# Nanobody variants against L-rhamnose mutarotase

The target is L-rhamnose mutarotase from an Acidobacteriota bacterium.

Target sequence, possibly a single domain: MRQAFILTIRPGMEERYRETHRAVWPELIVEASRAGIRNHSSFVNGRTVFVYVEADNIDEANEKLMQVPIKLRWNKFMEDILEPGSTPLEEVFHMD

Starting nanobody, numbered sequentially along the chain: EVQLVESGGGLVQAGGSLRLSCVASGITISDDSLAWYRQPPGNERDWVATIFEDYLYYADSVKGRFTVSRDNAKNTLYLQMNSLEPEDTATYYCWDKDNKIWGQGTLVTVSS

This is the structural model for those sequences.
């Protein structure tokens, strides 16, 4: 399963977003893997972030991940960098 | 006055074991996210292990051989290192993410 969405970086936080994502907390990466997340990519243009993720079951993976304290702490850490909310994207083409 | 002090490093033969300690002073580390990092000679500092609450995390290269633990009564973080290999040779640092403090490091040398 694939999921894509847009996040928005707060004005002036573009470099902070890049800095935090060059050194994503290793323990968070471990928990994402345990939850079944694979192929997580974040692409940036200006204040726009395009996120792409894969998992066998996206909803189950997200539910598991939101139950672990390190993810909640990461989300809190990101509140000063990202505007709240996300814009879901529709998949209109896929090629294996 | 706030510091983290590592100890327990030294020279050990491949297949051997060492236990590192990181004693905190001037702060209480019981609720912090605590980690071990290592810097091999001439290389960048690499993540080794993290303890946060009751959760333990390990880099793939050390999983099954190293164990991170904490003794809150002694304000101390530990790293038990078993089945040591020459590639484990590095200076080992403790890191407190909440207080953003590094220890001074302790050298571990694993000979073949």
């Amino acid at each position: 399963m694939r999921q894509a969405f847009i996040l928005t970086i707060r004005p002036g936080m573009e470099e902070r977003y890049r800095e935090t994502h060059r050194a994503v907390w290793p323990e968070l990466i471990v928990e994402a893997s345990r939850a079944g997340i694979r192929n997580h990519s974040s692409f940036v243009n200006g204040r726009t972030v395009f996120v792409y993720v894969e998992a066998d079951n996206i909803d189950e993976a997200n539910e598991k991940l939101m139950q672990v304290p390190i993810k909640l702490r990461w989300n809190k850490f990101m509140e000063d960098i990202l505007e709240p909310g996300s814009t879901p994207l529709e998949e209109v083409f896929h090629m294996d | 006055e706030v510091q983290l002090v590592e100890s327990g490093g030294g020279l050990v033969q491949a297949g051997g074991s060492l236990r590192l300690s990181c004693v905190a002073s001037g702060i209480t580390i019981s609720d912090d996210s605590l980690a071990w990092y290592r810097q091999p000679p001439g290389n960048e500092r690499d993540w080794v292990a993290t303890i946060f609450e009751d959760y333990l995390y390990y880099a793939d290269s050390v999983k099954g051989r190293f164990t991170v633990s904490r003794d809150n009564a002694k304000n101390t973080l530990y790293l038990q290192m078993n089945s040591l290999e020459p590639e484990d040779t590095a200076t080992y640092y403790c890191w407190d993410k909440d207080n953003k403090i590094w220890g001074q490091g302790t050298l571990v040398t694993v000979s073949s």

All structures and outcomes here come from computed predictions of the interface, and none from measurement.

## Tyr57→His

Binder Tyr57, in CDR2, lies against target Glu27, Val30, Glu31 and Arg34 and hydrogen-bonds to Glu31. With histidine there, the variant ranks far worse than the starting design, which remains the parent. No reliable binding pose emerges, so the new contacts are unknown. The smaller, more polar ring may be unable to cover this stretch of target helix.

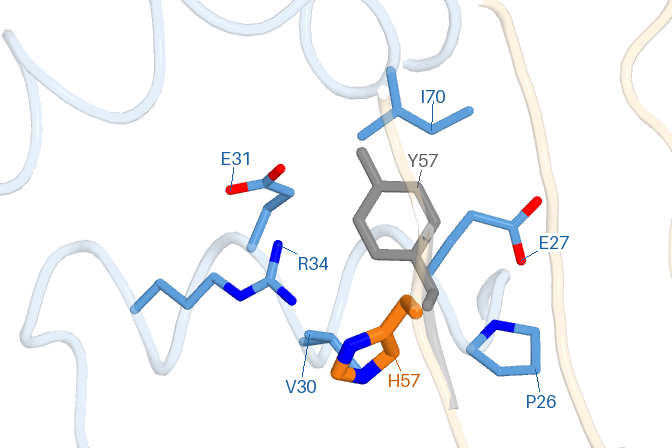
Tyr57→His overlaid on the parent's pose, with the old side chain gray, the new one orange and target residues, including Glu27, Val30, Glu31 and Arg34, blue. In every panel, a dashed line is a polar contact in that particular model; the discussion ignores those that don't recur across predictions.

## Asp98→Ser

In the binder's CDR3, Asp98 forms a salt bridge with target Arg73. Serine leaves predicted affinity about the same and is not kept. It hydrogen-bonds to Arg73, while binder Thr50 gains a hydrogen bond to target Glu27 and binder Lys100 approaches the like-charged target Arg16. These changes may cancel, or the original bridge may contribute little.

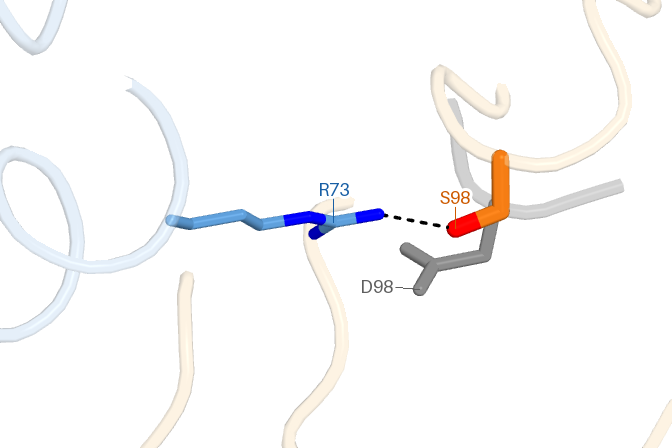
Asp98→Ser beside target Arg73.

## Lys97→Arg

Lys97 of CDR3 rests on target Trp25 and makes a salt bridge with target Glu27. The mutation to arginine is expected to enhance affinity, and this variant becomes the parent. Arg97 keeps both contacts, and binder Thr50 gains a hydrogen bond to Glu27. That bond also appears with Asp98→Ser without net benefit, so the likelier cause is arginine's flat guanidinium group, well suited to lying against an indole ring while pairing with a carboxylate.

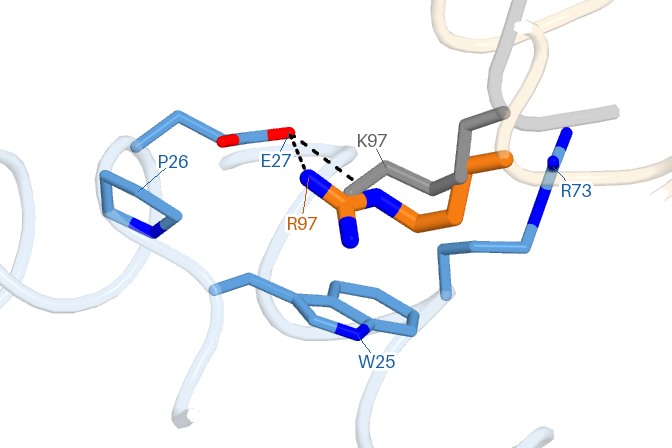
Lys97→Arg with target Trp25, Pro26, Glu27 and Arg73.

## Phe52→Arg

The ring of binder Phe52, in CDR2, sits against target Pro69, Ile70 and Arg73. Arginine is predicted to destabilize the complex severely, so phenylalanine stays. Arg52 finds no lasting partner and the pose shifts, breaking the contacts of binder Ser33, Glu53 and Tyr57 with target Glu27, Pro69 and Val30, respectively. A positive charge probably fits poorly on a nonpolar patch bordered by Arg73.

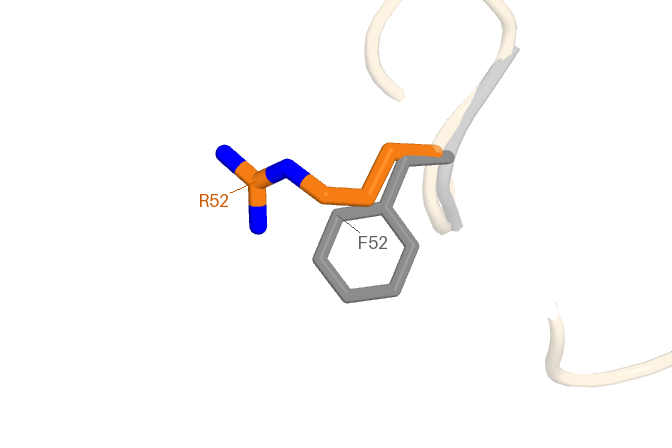
Phe52→Arg, with the parent binder overlaid on the new pose.

## Tyr57→Arg

In the current parent, Tyr57 touches target Glu27, Val30 and Glu31, with a hydrogen bond to the last. The arginine variant is a far poorer predicted binder and is dropped. Arg57 forms a salt bridge with Glu31, but leaves Glu27 and Val30 and sits near the positive target Arg34. Neighboring contacts rearrange, with binder Tyr55 reaching target Glu31 and Ile70. Lost ring packing and charge repulsion plausibly outweigh the gains.

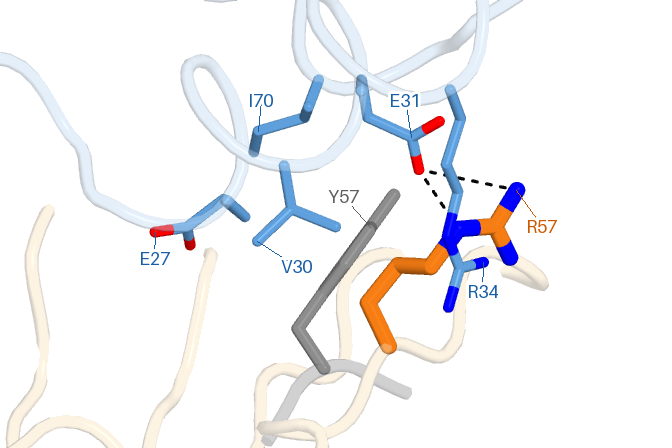
Tyr57→Arg among target Glu27, Val30, Glu31, Arg34 and Ile70.

## Tyr57→Asp

Aspartate replaces the same binder tyrosine, which lies across target Glu27, Val30 and Glu31. This is expected to reduce affinity sharply, and the parent stands. The variant cannot be placed on the target with confidence. Repulsion from the two glutamates may contribute, but the shared result for histidine, arginine and aspartate suggests that the large aromatic side chain matters more than charge.

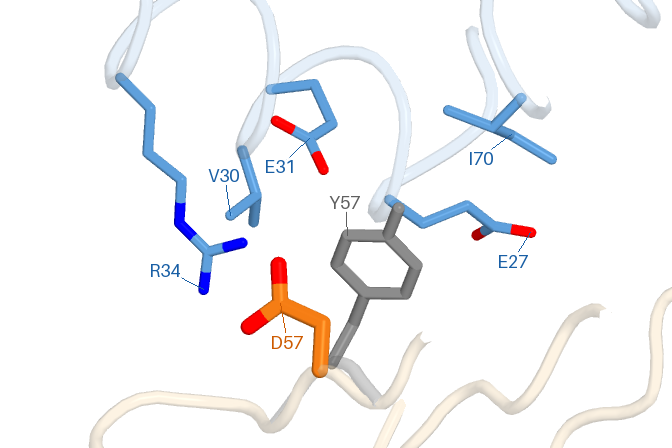
Tyr57→Asp overlaid on the parent's pose, near target Glu27, Val30, Glu31 and Arg34.

## Asp31→Gly

Binder Asp31, in CDR1, only grazes target Arg73. The glycine variant ranks level with the parent and is not carried forward. Its contact with Arg73 is just as marginal, which suggests that the acid at this position is poorly placed to use the target's charge.

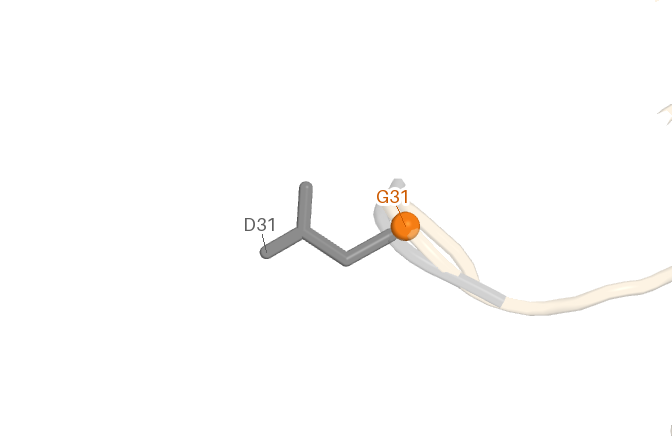
The Asp31→Gly site on the binder.

## Tyr55→Phe

Tyr55 of CDR2 leans on target Pro69. Removing its hydroxyl is expected neither to help nor to hurt, and tyrosine is retained. Phenylalanine meets Pro69 as before, so the ring appears sufficient for this contact.

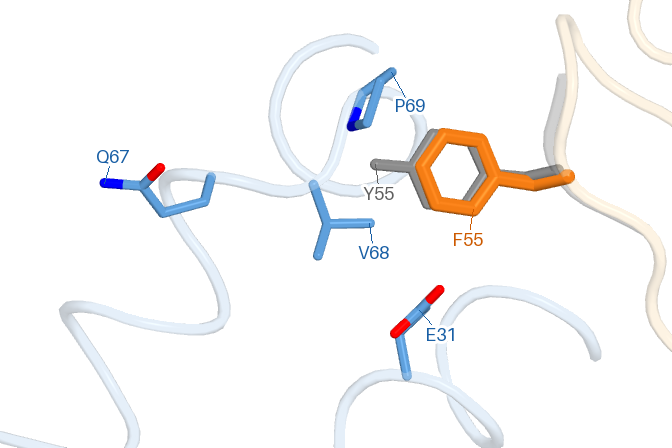
Tyr55→Phe with target Glu31, Gln67, Val68 and Pro69.

## Ser33→His

Binder Ser33, in CDR1, hydrogen-bonds to target Glu27. Histidine gives a comparable predicted binder, leaving the parent unchanged. His33 also bonds to Glu27 and adds packing against target Trp25, Glu27 and Ile70. The contacts do not explain why this wider footprint brings no gain.

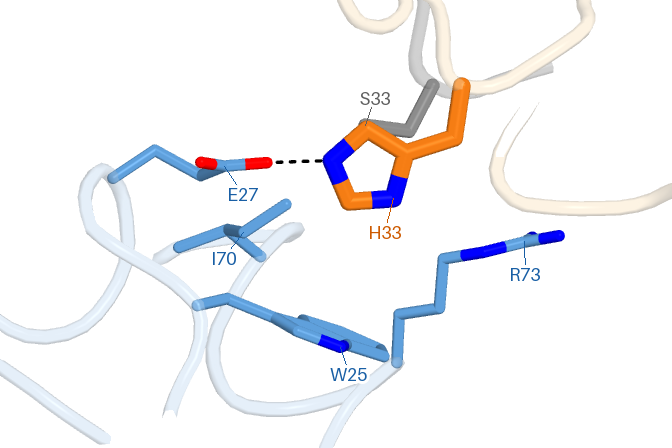
Ser33→His among target Trp25, Glu27, Ile70 and Arg73.

## Tyr55→His

This mutation puts a smaller, more polar ring where binder Tyr55 meets target Pro69. Predicted stability is essentially unchanged, and the variant is set aside. Histidine still rests on Pro69. Together with the phenylalanine result, this suggests that the position accepts several kinds of flat ring.

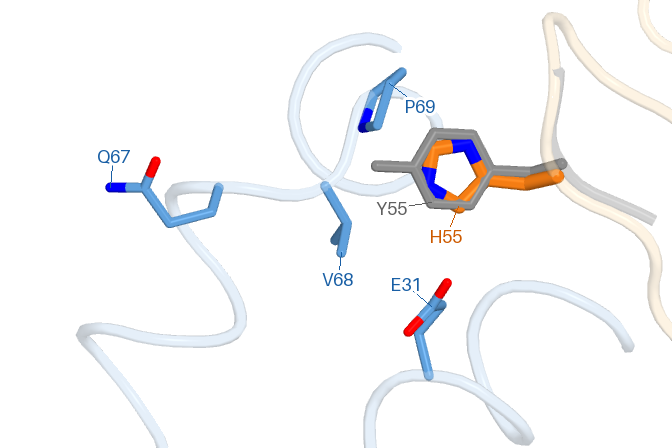
Tyr55→His near target Glu31, Gln67, Val68 and Pro69.

## Leu56→Gly

Leu56 of CDR2 makes only glancing contact with target Arg34. Glycine is predicted to stabilize the complex and joins Arg97 in the parent. Gly56 has no persistent target contact, but its neighbor Tyr57 now touches target Val68 and hydrogen-bonds to the backbone of Ile70, giving up Val30 and the bond to Glu31. Target Glu27 gains packing from binder Trp47 and loses its bond to binder Ser33. The benefit is probably indirect, with glycine's backbone freedom letting the tyrosine settle differently.

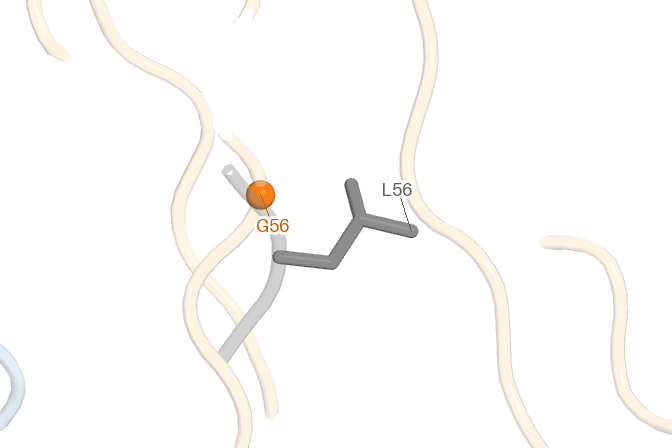
The Leu56→Gly site on the binder.

## Arg97→His

Binder Arg97 lies against target Trp25 and pairs with the charge of target Glu27. Histidine ranks far worse and is not adopted. It touches and hydrogen-bonds to Trp25, but the salt bridge is gone. A shorter, mostly neutral side chain apparently cannot make up for that loss through Trp25 alone.

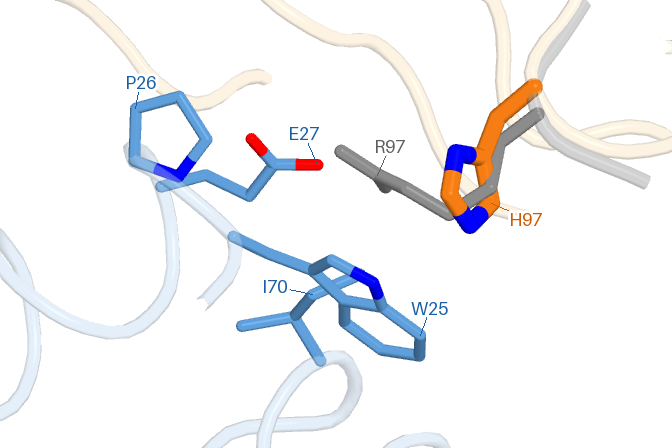
Arg97→His with target Trp25, Pro26, Glu27 and Ile70.

## Asp98→Gly

Binder Asp98 still holds its salt bridge to target Arg73. Replacing it with glycine is expected to help, and the mutation is carried forward. Gly98 makes no sustained contact, but binder Asp32 takes over the bridge to Arg73, and binder Lys100 is no longer close to target Arg16. Since serine at this position brings no gain in an earlier parent, the benefit may depend on glycine letting CDR3 adjust, beyond simply removing the acid.

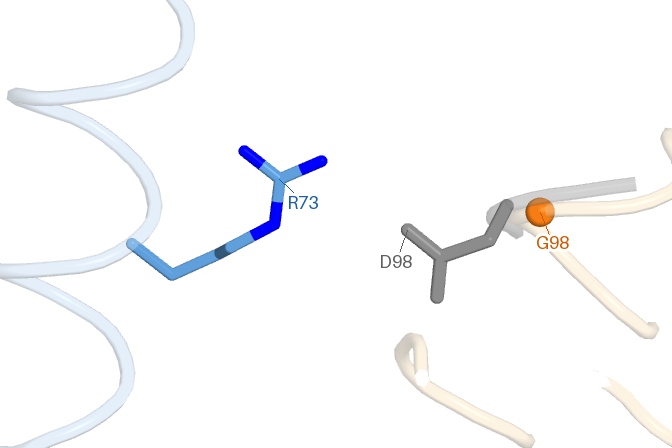
Asp98→Gly beside target Arg73.

## Arg97→Gln

Glutamine offers a neutral amide in place of binder Arg97, the partner of target Trp25 and Glu27. A large reduction in affinity is expected, so arginine stays. Gln97 holds neither residue steadily, suggesting that hydrogen-bonding ability is no substitute for reach and positive charge.

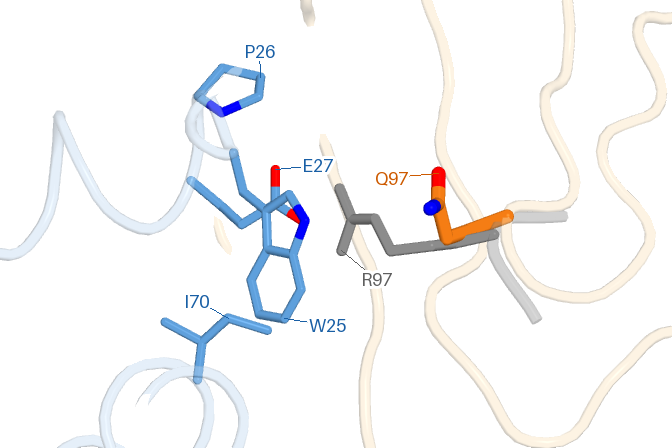
Arg97→Gln near target Trp25, Pro26, Glu27 and Ile70.

## Arg97→Tyr

Here an aromatic ring replaces the binder arginine that spans target Trp25 and Glu27. The result is a much poorer predicted binder, and the parent is kept. No trustworthy pose is available to inspect. Tyrosine could in principle stack on Trp25, but like histidine and glutamine it lacks a dependable positive charge for Glu27, which is the likely common cause.

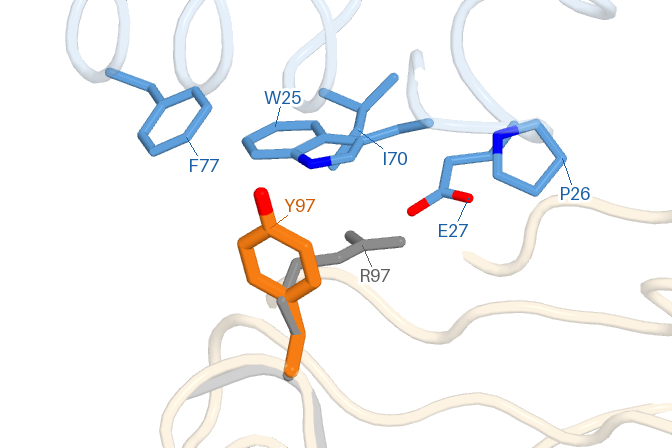
Arg97→Tyr overlaid on the parent's pose, with target Trp25, Glu27, Ile70 and Phe77.

## Asp32→Glu

Asp32 of CDR1 now supplies the salt bridge to target Arg73. Lengthening it to glutamate is expected to hurt, and the variant is dropped. Despite carrying the same charge, Glu32 has no stable contact with the target. The extra methylene probably puts the carboxylate out of position.

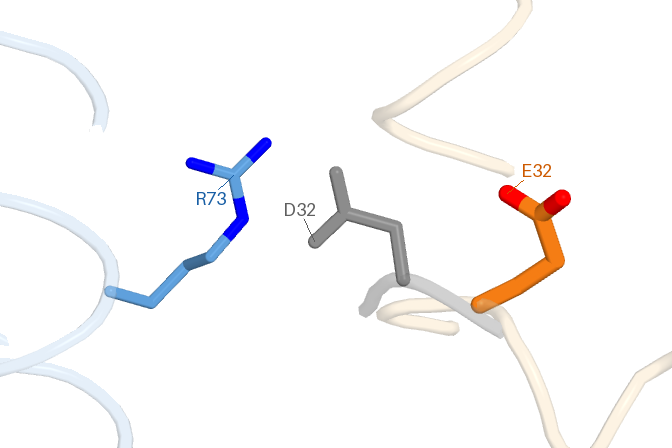
Asp32→Glu beside target Arg73.

## Asp32→Ala

Alanine removes the carboxylate with which binder Asp32 engages target Arg73. This variant ranks worse, so aspartate remains. Ala32 keeps no regular contact with the target. Both mutations at this position lose the bridge and rank lower, supporting the inference that it contributes to predicted affinity.

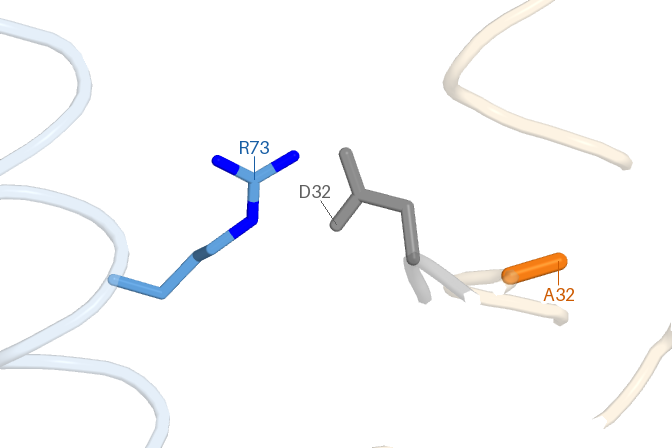
Asp32→Ala with target Arg73.

## Leu56→Gly + Lys97→Arg + Asp98→Gly

The best design combines these three mutations. It ranks far better than the starting nanobody, and its interface is predicted with confidence.

Final sequence: EVQLVESGGGLVQAGGSLRLSCVASGITISDDSLAWYRQPPGNERDWVATIFEDYGYYADSVKGRFTVSRDNAKNTLYLQMNSLEPEDTATYYCWDRGNKIWGQGTLVTVSS

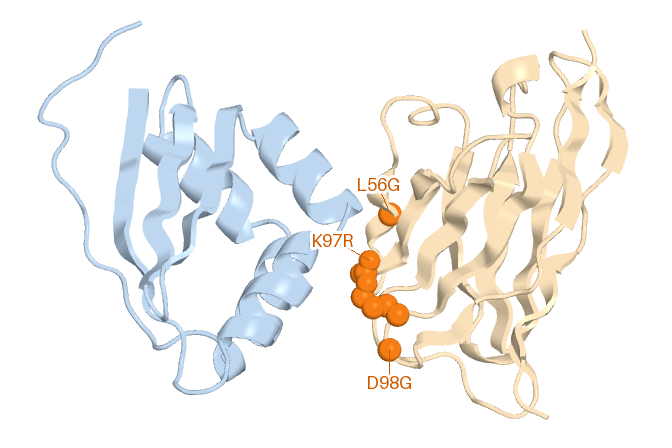
The final complex, with the target pale blue, the binder pale orange and Leu56→Gly + Lys97→Arg + Asp98→Gly marked by orange spheres.

The predictions favor a binder that spans two target segments, Trp25 to Arg34 and Val68 to Arg73, with aromatic packing and well-placed salt bridges. Binder position 97 needs a long, positive side chain for target Trp25 and Glu27, with arginine preferred over lysine. Binder Phe52 covers target Pro69, Ile70 and Arg73, while binder Tyr57 reaches both segments and bonds to the Ile70 backbone. Both rings are best kept, although only arginine is tried at 52. At binder position 32, aspartate is favored as the partner for target Arg73.

Glycine is favored at binder positions 56 and 98, apparently because it lets other residues engage. Around this core, binder Trp47 lies on target Pro26, Glu27 and Val30, and binder Thr50 bonds to Glu27. Target Arg34 makes a backbone hydrogen bond with binder Tyr58 and a salt bridge with binder Asp60, though the like-charged binder Lys63 is close by. These surrounding positions are untested by mutation. Binder positions 31, 33 and 55 tolerate the changes tried, without gain.

The predictions argue against neutral residues at binder position 97, a positive charge at 52, smaller or charged replacements at 57, and lengthening or removing the acid at 32. They favor keeping the aromatic contacts and the exact reach of the salt bridges, while giving the loops that carry them room to adjust.